# Mutating an antibody Fv against V-type ATP synthase subunit D

The starting design was an antibody Fv set against a helical surface of V-type ATP synthase subunit D from an uncultured spirochete. All structures and binding effects described here were computed, and none has been tested experimentally.

Target sequence: MAEPFPPPTKTNLIKEKRSLQLALQGYDLLEKKREILVIELMNRMDALELLEQEIAKMTEKAYATLRQMLLSVGRERALSISSLPVRDITLTASHVNVSGMTLPTLDVHASAPVLHYSFMNSFAVCDETVIEFTELLQKLSTAAGMRSIVWRLAREVRKTQRRVNALDKMVIPRSREIVKFIDASLDERERESLFAVKMLKQRLSEQDQT

Starting design: VH: QVQLQESGAEVMKPGASVKISCKATGYTFTDYYMEWVKQRPGHGLEWIGEIYPEEGKAYYNEKFKGKATFTADTSSNTAYMQLSSLTSEDSAVYYCARGTLGFAYWGQGTTLTVSS VL: DIELTQSPATLSVTPGDSVSLSCRASQSVNKYLHWYQQKSHESPRLLIKYASKLESGIPSRFSGSGSGTDFTLSINSVETEDFGMYFCQQTDSSPYTFGGGTKLEIK

Numbering runs sequentially along each chain. Antibody residues are marked VH or VL, and all others belong to the target.

VH Glu35, Glu50 and Glu55 formed salt bridges with an arginine-rich stretch containing Arg155, Arg158 and Arg162, while CDR-H1 lay against Trp151. VH Leu101 and VL Tyr50 covered the hydrophobic Val38 and Met42, and CDR-L3 reached Arg34 and Gln161. Each design was compared with its parent, the best design up to that point.

## VL Ser94Lys

VL Ser94, in CDR-L3, only grazed Gln161 and Asn165. Lysine here was predicted to impair binding severely, and the starting design was kept. The variant could not be placed reliably on the target, perhaps because a long, positive side chain was unwelcome near Arg162.

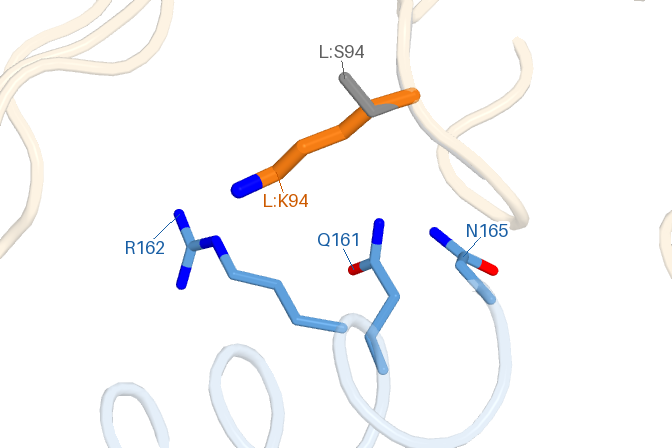
VL Ser94Lys laid onto the parent's pose near Gln161, Arg162 and Asn165, with the old side chain gray, the new one orange and target residues blue. Only one of the repeated predictions is pictured each time, with dashes for its possible hydrogen bonds; the discussion ignores those that don't recur across predictions.

## VH Tyr59Leu

The ring of VH Tyr59, in CDR-H2, rested against Arg162. The leucine design scored far below the parent and was discarded. Its binding position was uncertain, but an aromatic face can stack against arginine's flat, charged end in a way that leucine cannot.

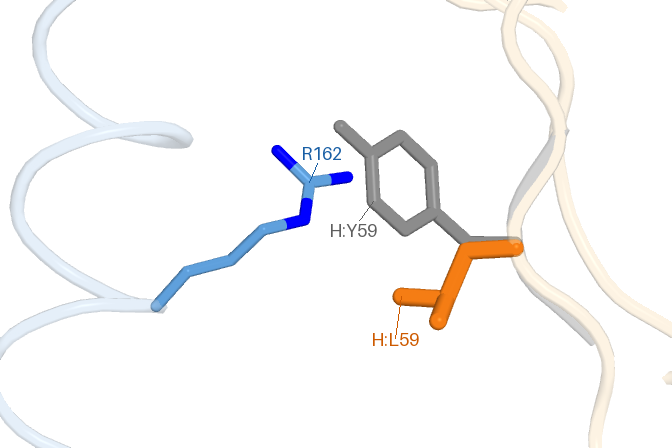
VH Tyr59Leu laid onto the parent's pose beside Arg162.

## VL Asp92Thr

VL Asp92, in CDR-L3, made a salt bridge and a backbone hydrogen bond with Arg34, and also lay near the like-charged Glu31 of the target. Threonine was predicted to improve binding, and this design became the parent. It kept the backbone bond and replaced the salt bridge with a hydrogen bond. Relief from repulsion by Glu31 probably outweighed the lost charge pairing.

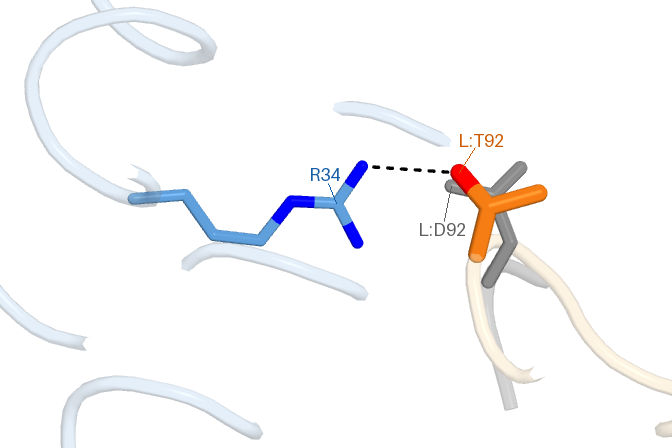
VL Asp92Thr beside Arg34.

## VL Tyr50Pro + VL Ser94Gly

VL Tyr50, in CDR-L2, covered Val38 and Met42, while the backbone of VL Ser94 now hydrogen-bonded to Lys169. The pair scored far below the parent and was rejected. No dependable arrangement of the complex emerged. Proline may have uncovered the hydrophobic patch and glycine may have loosened CDR-L3, but their effects could not be separated.

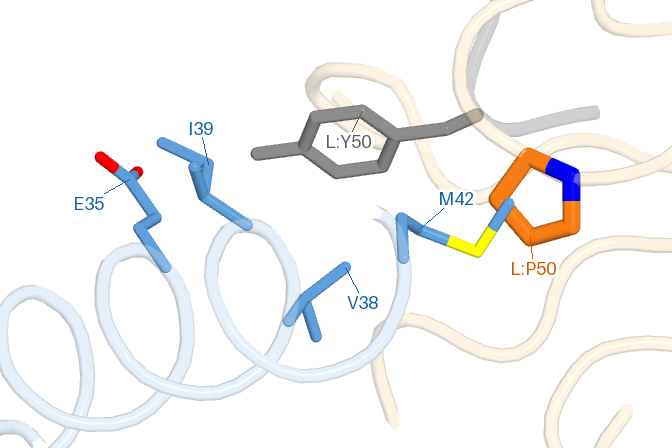
VL Tyr50Pro near the target's Glu35, Val38, Ile39 and Met42.

## VL Tyr96His

VL Tyr96, in CDR-L3, both leaned on Gln161 and hydrogen-bonded to it. A large loss of binding was predicted for histidine, so tyrosine stayed. The modeled placement was unreliable. Although histidine is also aromatic and polar, it may have been too short to do the same work.

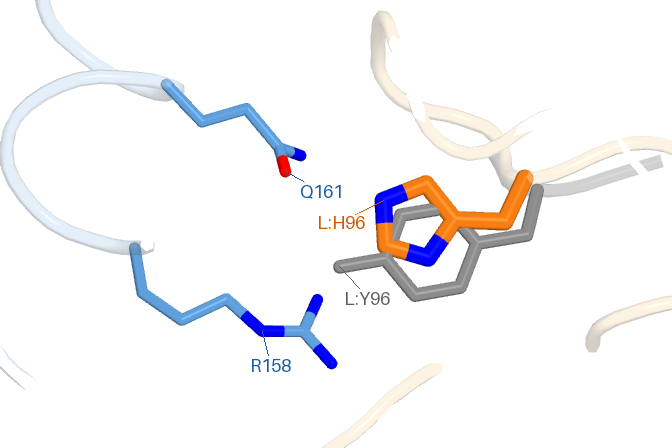
VL Tyr96His laid onto the parent's pose near Arg158 and Gln161.

## VH Tyr52Pro

In this parent, VH Tyr52 of CDR-H2 hydrogen-bonded to Trp151 and lay along Arg155. The proline design scored above the parent and replaced it. Proline sat against Trp151, as VH Tyr33 now did too, and VH Thr100 shifted from Ala154 to Leu41 and Met45. A compact, rigid ring may have let the neighboring loops settle onto more hydrophobic surface.

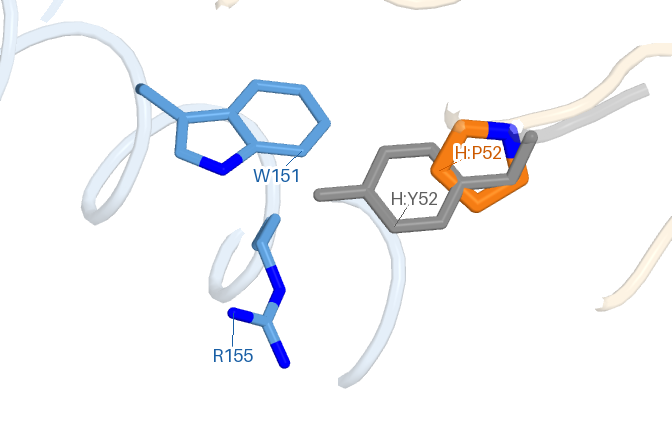
VH Tyr52Pro near Trp151 and Arg155.

## VH Leu101Phe

VH Leu101, in CDR-H3, nestled against Val38 and Met42. Phenylalanine was predicted to impair binding and was not kept. It additionally reached Leu41, but VH Tyr33 and Pro52 lost touch with Trp151, and VL Tyr96 lost a hydrogen bond to Arg158. The bulky ring may have displaced the rest of the interface.

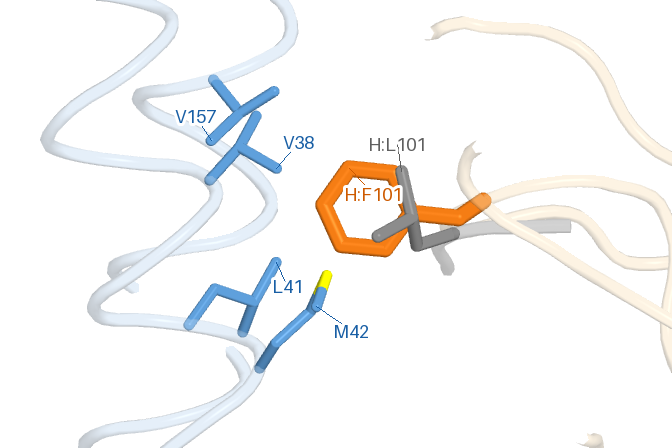
VH Leu101Phe among Val38, Leu41, Met42 and Val157.

## VL Gln27Phe + VL Ser56Lys

VL Gln27, in CDR-L1, only brushed Asp168, and VL Ser56, in CDR-L2, hydrogen-bonded to Glu49. This design scored below the parent, which was retained. Phenylalanine found no lasting contact, and lysine lay against Glu49 without forming a salt bridge. Either the lost hydrogen bond or an exposed hydrophobic ring could have been responsible.

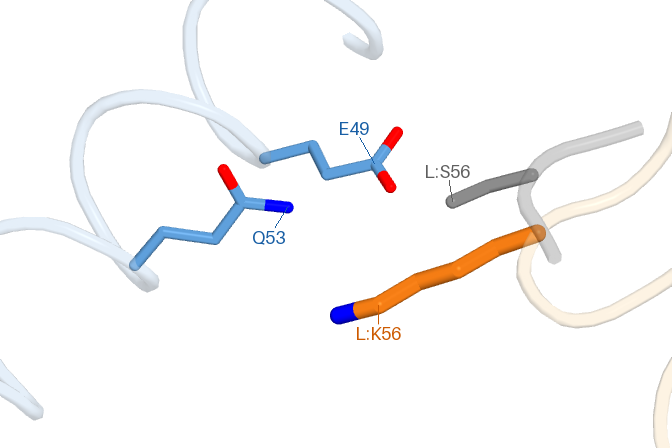
VL Ser56Lys near Glu49 and Gln53.

## VH Glu50Arg + VH Pro52Tyr

In CDR-H2, VH Glu50 lay against Arg158 and formed a salt bridge with it, while VH Pro52 touched Trp151. Together the mutations were predicted to impair binding greatly, and both were dropped. The complex could not be modeled with confidence. Placing arginine beside Arg158 was the likelier cause, although the return to tyrosine also undid an earlier gain.

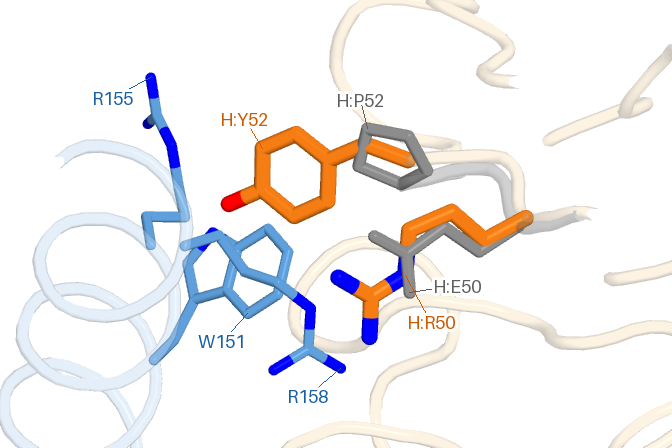
VH Glu50Arg + VH Pro52Tyr laid onto the parent's pose near Trp151, Arg155 and Arg158.

## VL Tyr50Met

VL Tyr50 still lay across Val38 and Met42. With methionine, the design scored below the parent and was set aside. The same target residues stayed in contact and VH Leu101 gained Leu41, so the contacts did not explain the decline. A broad, rigid ring may simply cover this patch better than a flexible chain.

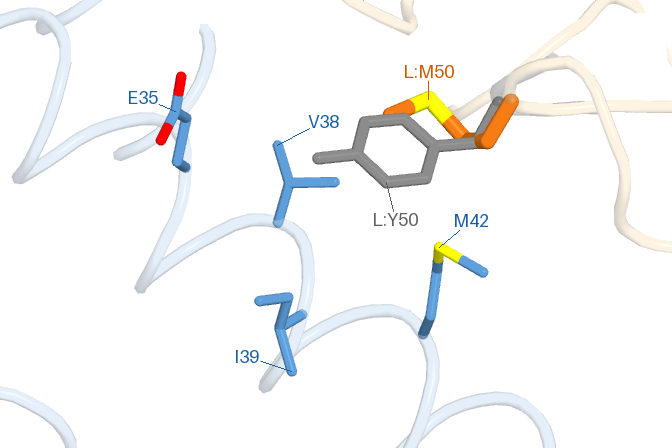
VL Tyr50Met near the target's Glu35, Val38, Ile39 and Met42.

## VH Leu101Ile

Isoleucine replaced the leucine that touched Val38 and Met42. Predicted binding was essentially unchanged, and leucine was retained. Isoleucine added Leu41, and VL Tyr32 and Thr91 gained hydrogen bonds to the target's Glu31 and Arg34, respectively. However, VH Pro52 left Trp151 and VH Thr100 left Leu41. These shifts apparently balanced, suggesting room for either aliphatic shape.

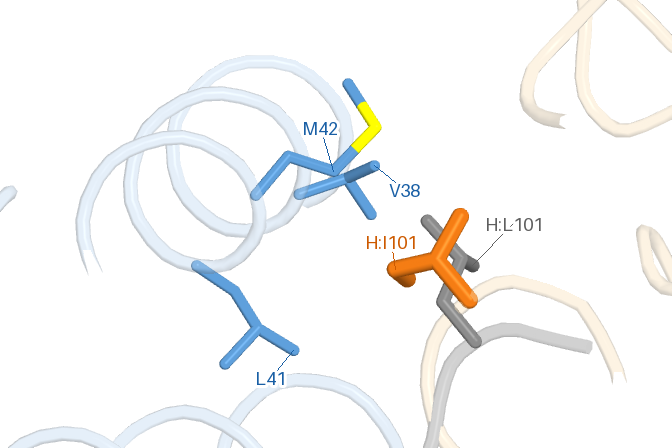
VH Leu101Ile beside Val38, Leu41 and Met42.

## VH Glu50Gln

Glutamine preserved the shape of VH Glu50 but removed the charge that paired with Arg158. The design scored far below the parent and went no further. Glutamine made no persistent target contact, VH Tyr33 and Pro52 left Trp151, and VH Thr100 lost its backbone bond to Arg158. VH Tyr33 gained a hydrogen bond to Arg162 and VH Thr100 touched Ala154, evidently without compensating. As with the arginine variant, the result pointed to a need for negative charge here.

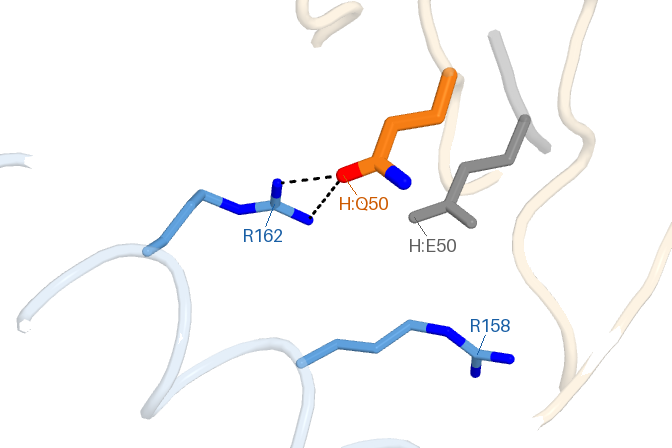
VH Glu50Gln near Arg158 and Arg162.

## VH Asp31Glu + VL Ser94Asp

VH Asp31, in CDR-H1, rested on Trp151, and VL Ser94 bonded through its backbone to Lys169. The combination was predicted to improve binding and became the new parent. The longer VH Glu31 reached Arg147 as well as Trp151. VL Asp94 kept the backbone bond, adding a hydrogen bond to Gln161 and a salt bridge with Arg162. An acid suiting this basic site would fit the earlier lysine result, but neither mutation was tried alone.

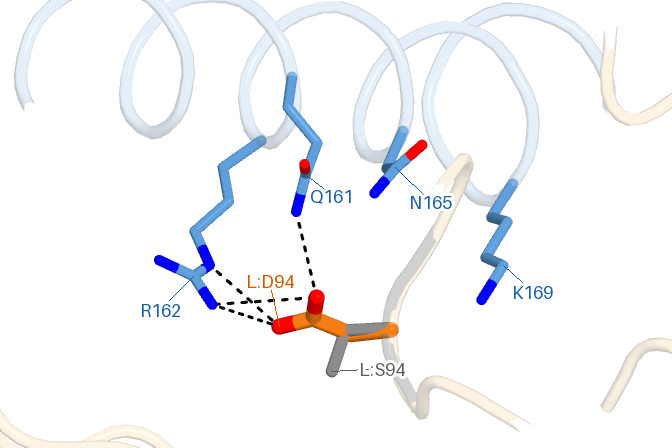
VL Ser94Asp among Gln161, Arg162, Asn165 and Lys169.

## VH Thr100Tyr + VL Tyr32Ser

VH Thr100, in CDR-H3, touched Leu41 and Met45 and made a backbone hydrogen bond to Arg158. VL Tyr32, in CDR-L1, covered Arg34 and Val38. The double mutant scored below the parent and was not carried forward.

The new tyrosine lay instead against Ala154, Arg155 and Arg158, while serine scarcely reached Val38. Among other shifts, VH Leu101 traded Val38 for Leu41, and VL Asp94 lost its bond to Gln161. Poorer coverage of the hydrophobic patch was a plausible cause, and either mutation could have contributed.

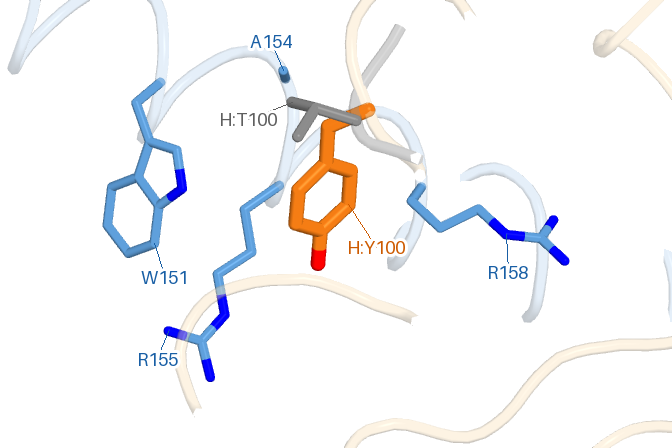
VH Thr100Tyr, with the parent laid onto the new pose, near Trp151, Ala154, Arg155 and Arg158.

## VH Tyr33Phe

VH Tyr33, in CDR-H1, lay against Trp151, Arg155 and Arg158. Phenylalanine scored about level with the parent, so tyrosine remained. The new ring kept those contacts and added Ala154, suggesting that the hydroxyl contributed little.

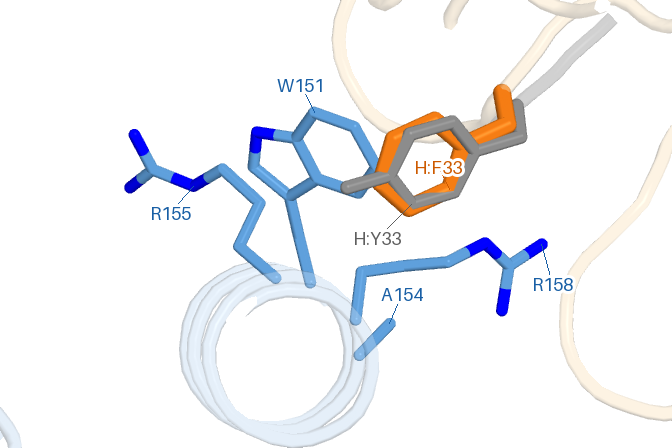
VH Tyr33Phe among Trp151, Ala154, Arg155 and Arg158.

## The final design and the target's preferences

The best design carried VH Asp31Glu + VH Tyr52Pro + VL Asp92Thr + VL Ser94Asp. It scored far above the starting design, and its interface was modeled with confidence.

Final design: VH: QVQLQESGAEVMKPGASVKISCKATGYTFTEYYMEWVKQRPGHGLEWIGEIPPEEGKAYYNEKFKGKATFTADTSSNTAYMQLSSLTSEDSAVYYCARGTLGFAYWGQGTTLTVSS VL: DIELTQSPATLSVTPGDSVSLSCRASQSVNKYLHWYQQKSHESPRLLIKYASKLESGIPSRFSGSGSGTDFTLSINSVETEDFGMYFCQQTTSDPYTFGGGTKLEIK

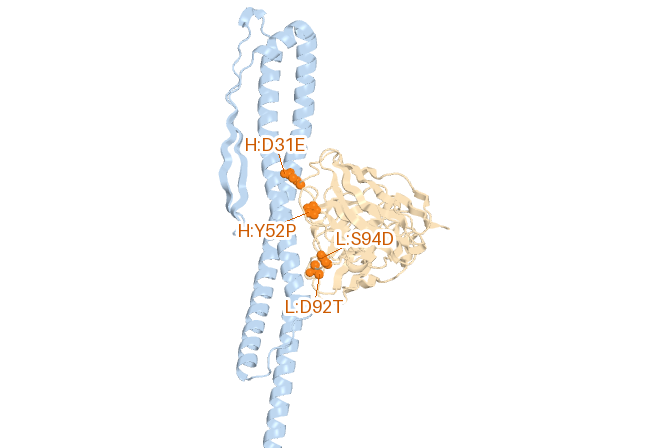
The whole final complex, with the target pale blue, the antibody pale orange and side chains that differ from the start shown as orange spheres.

The predictions favored acids facing Arg158 and Arg162, most clearly VH Glu50, accompanied by VH Glu35 and VL Asp94. Beside Arg34, where the target's Glu31 lay close, they preferred neutral, polar threonine at VL 92. They also favored tyrosine at VH 59 against Arg162 and at VL 96 against Gln161. Around Trp151, compact proline suited VH 52, and either tyrosine or phenylalanine served at VH 33.

The hydrophobic patch of Val38, Leu41, Met42 and Met45 was best served by tyrosine at VL 50 and leucine or isoleucine at VH 101, with VH Thr100 and VL Tyr32 alongside. The predictions argued against positive charge near the arginines, neutralizing VH Glu50, replacing the tyrosines at VH 59, VL 50 or VL 96 with smaller residues, and placing a bulky ring at VH 101.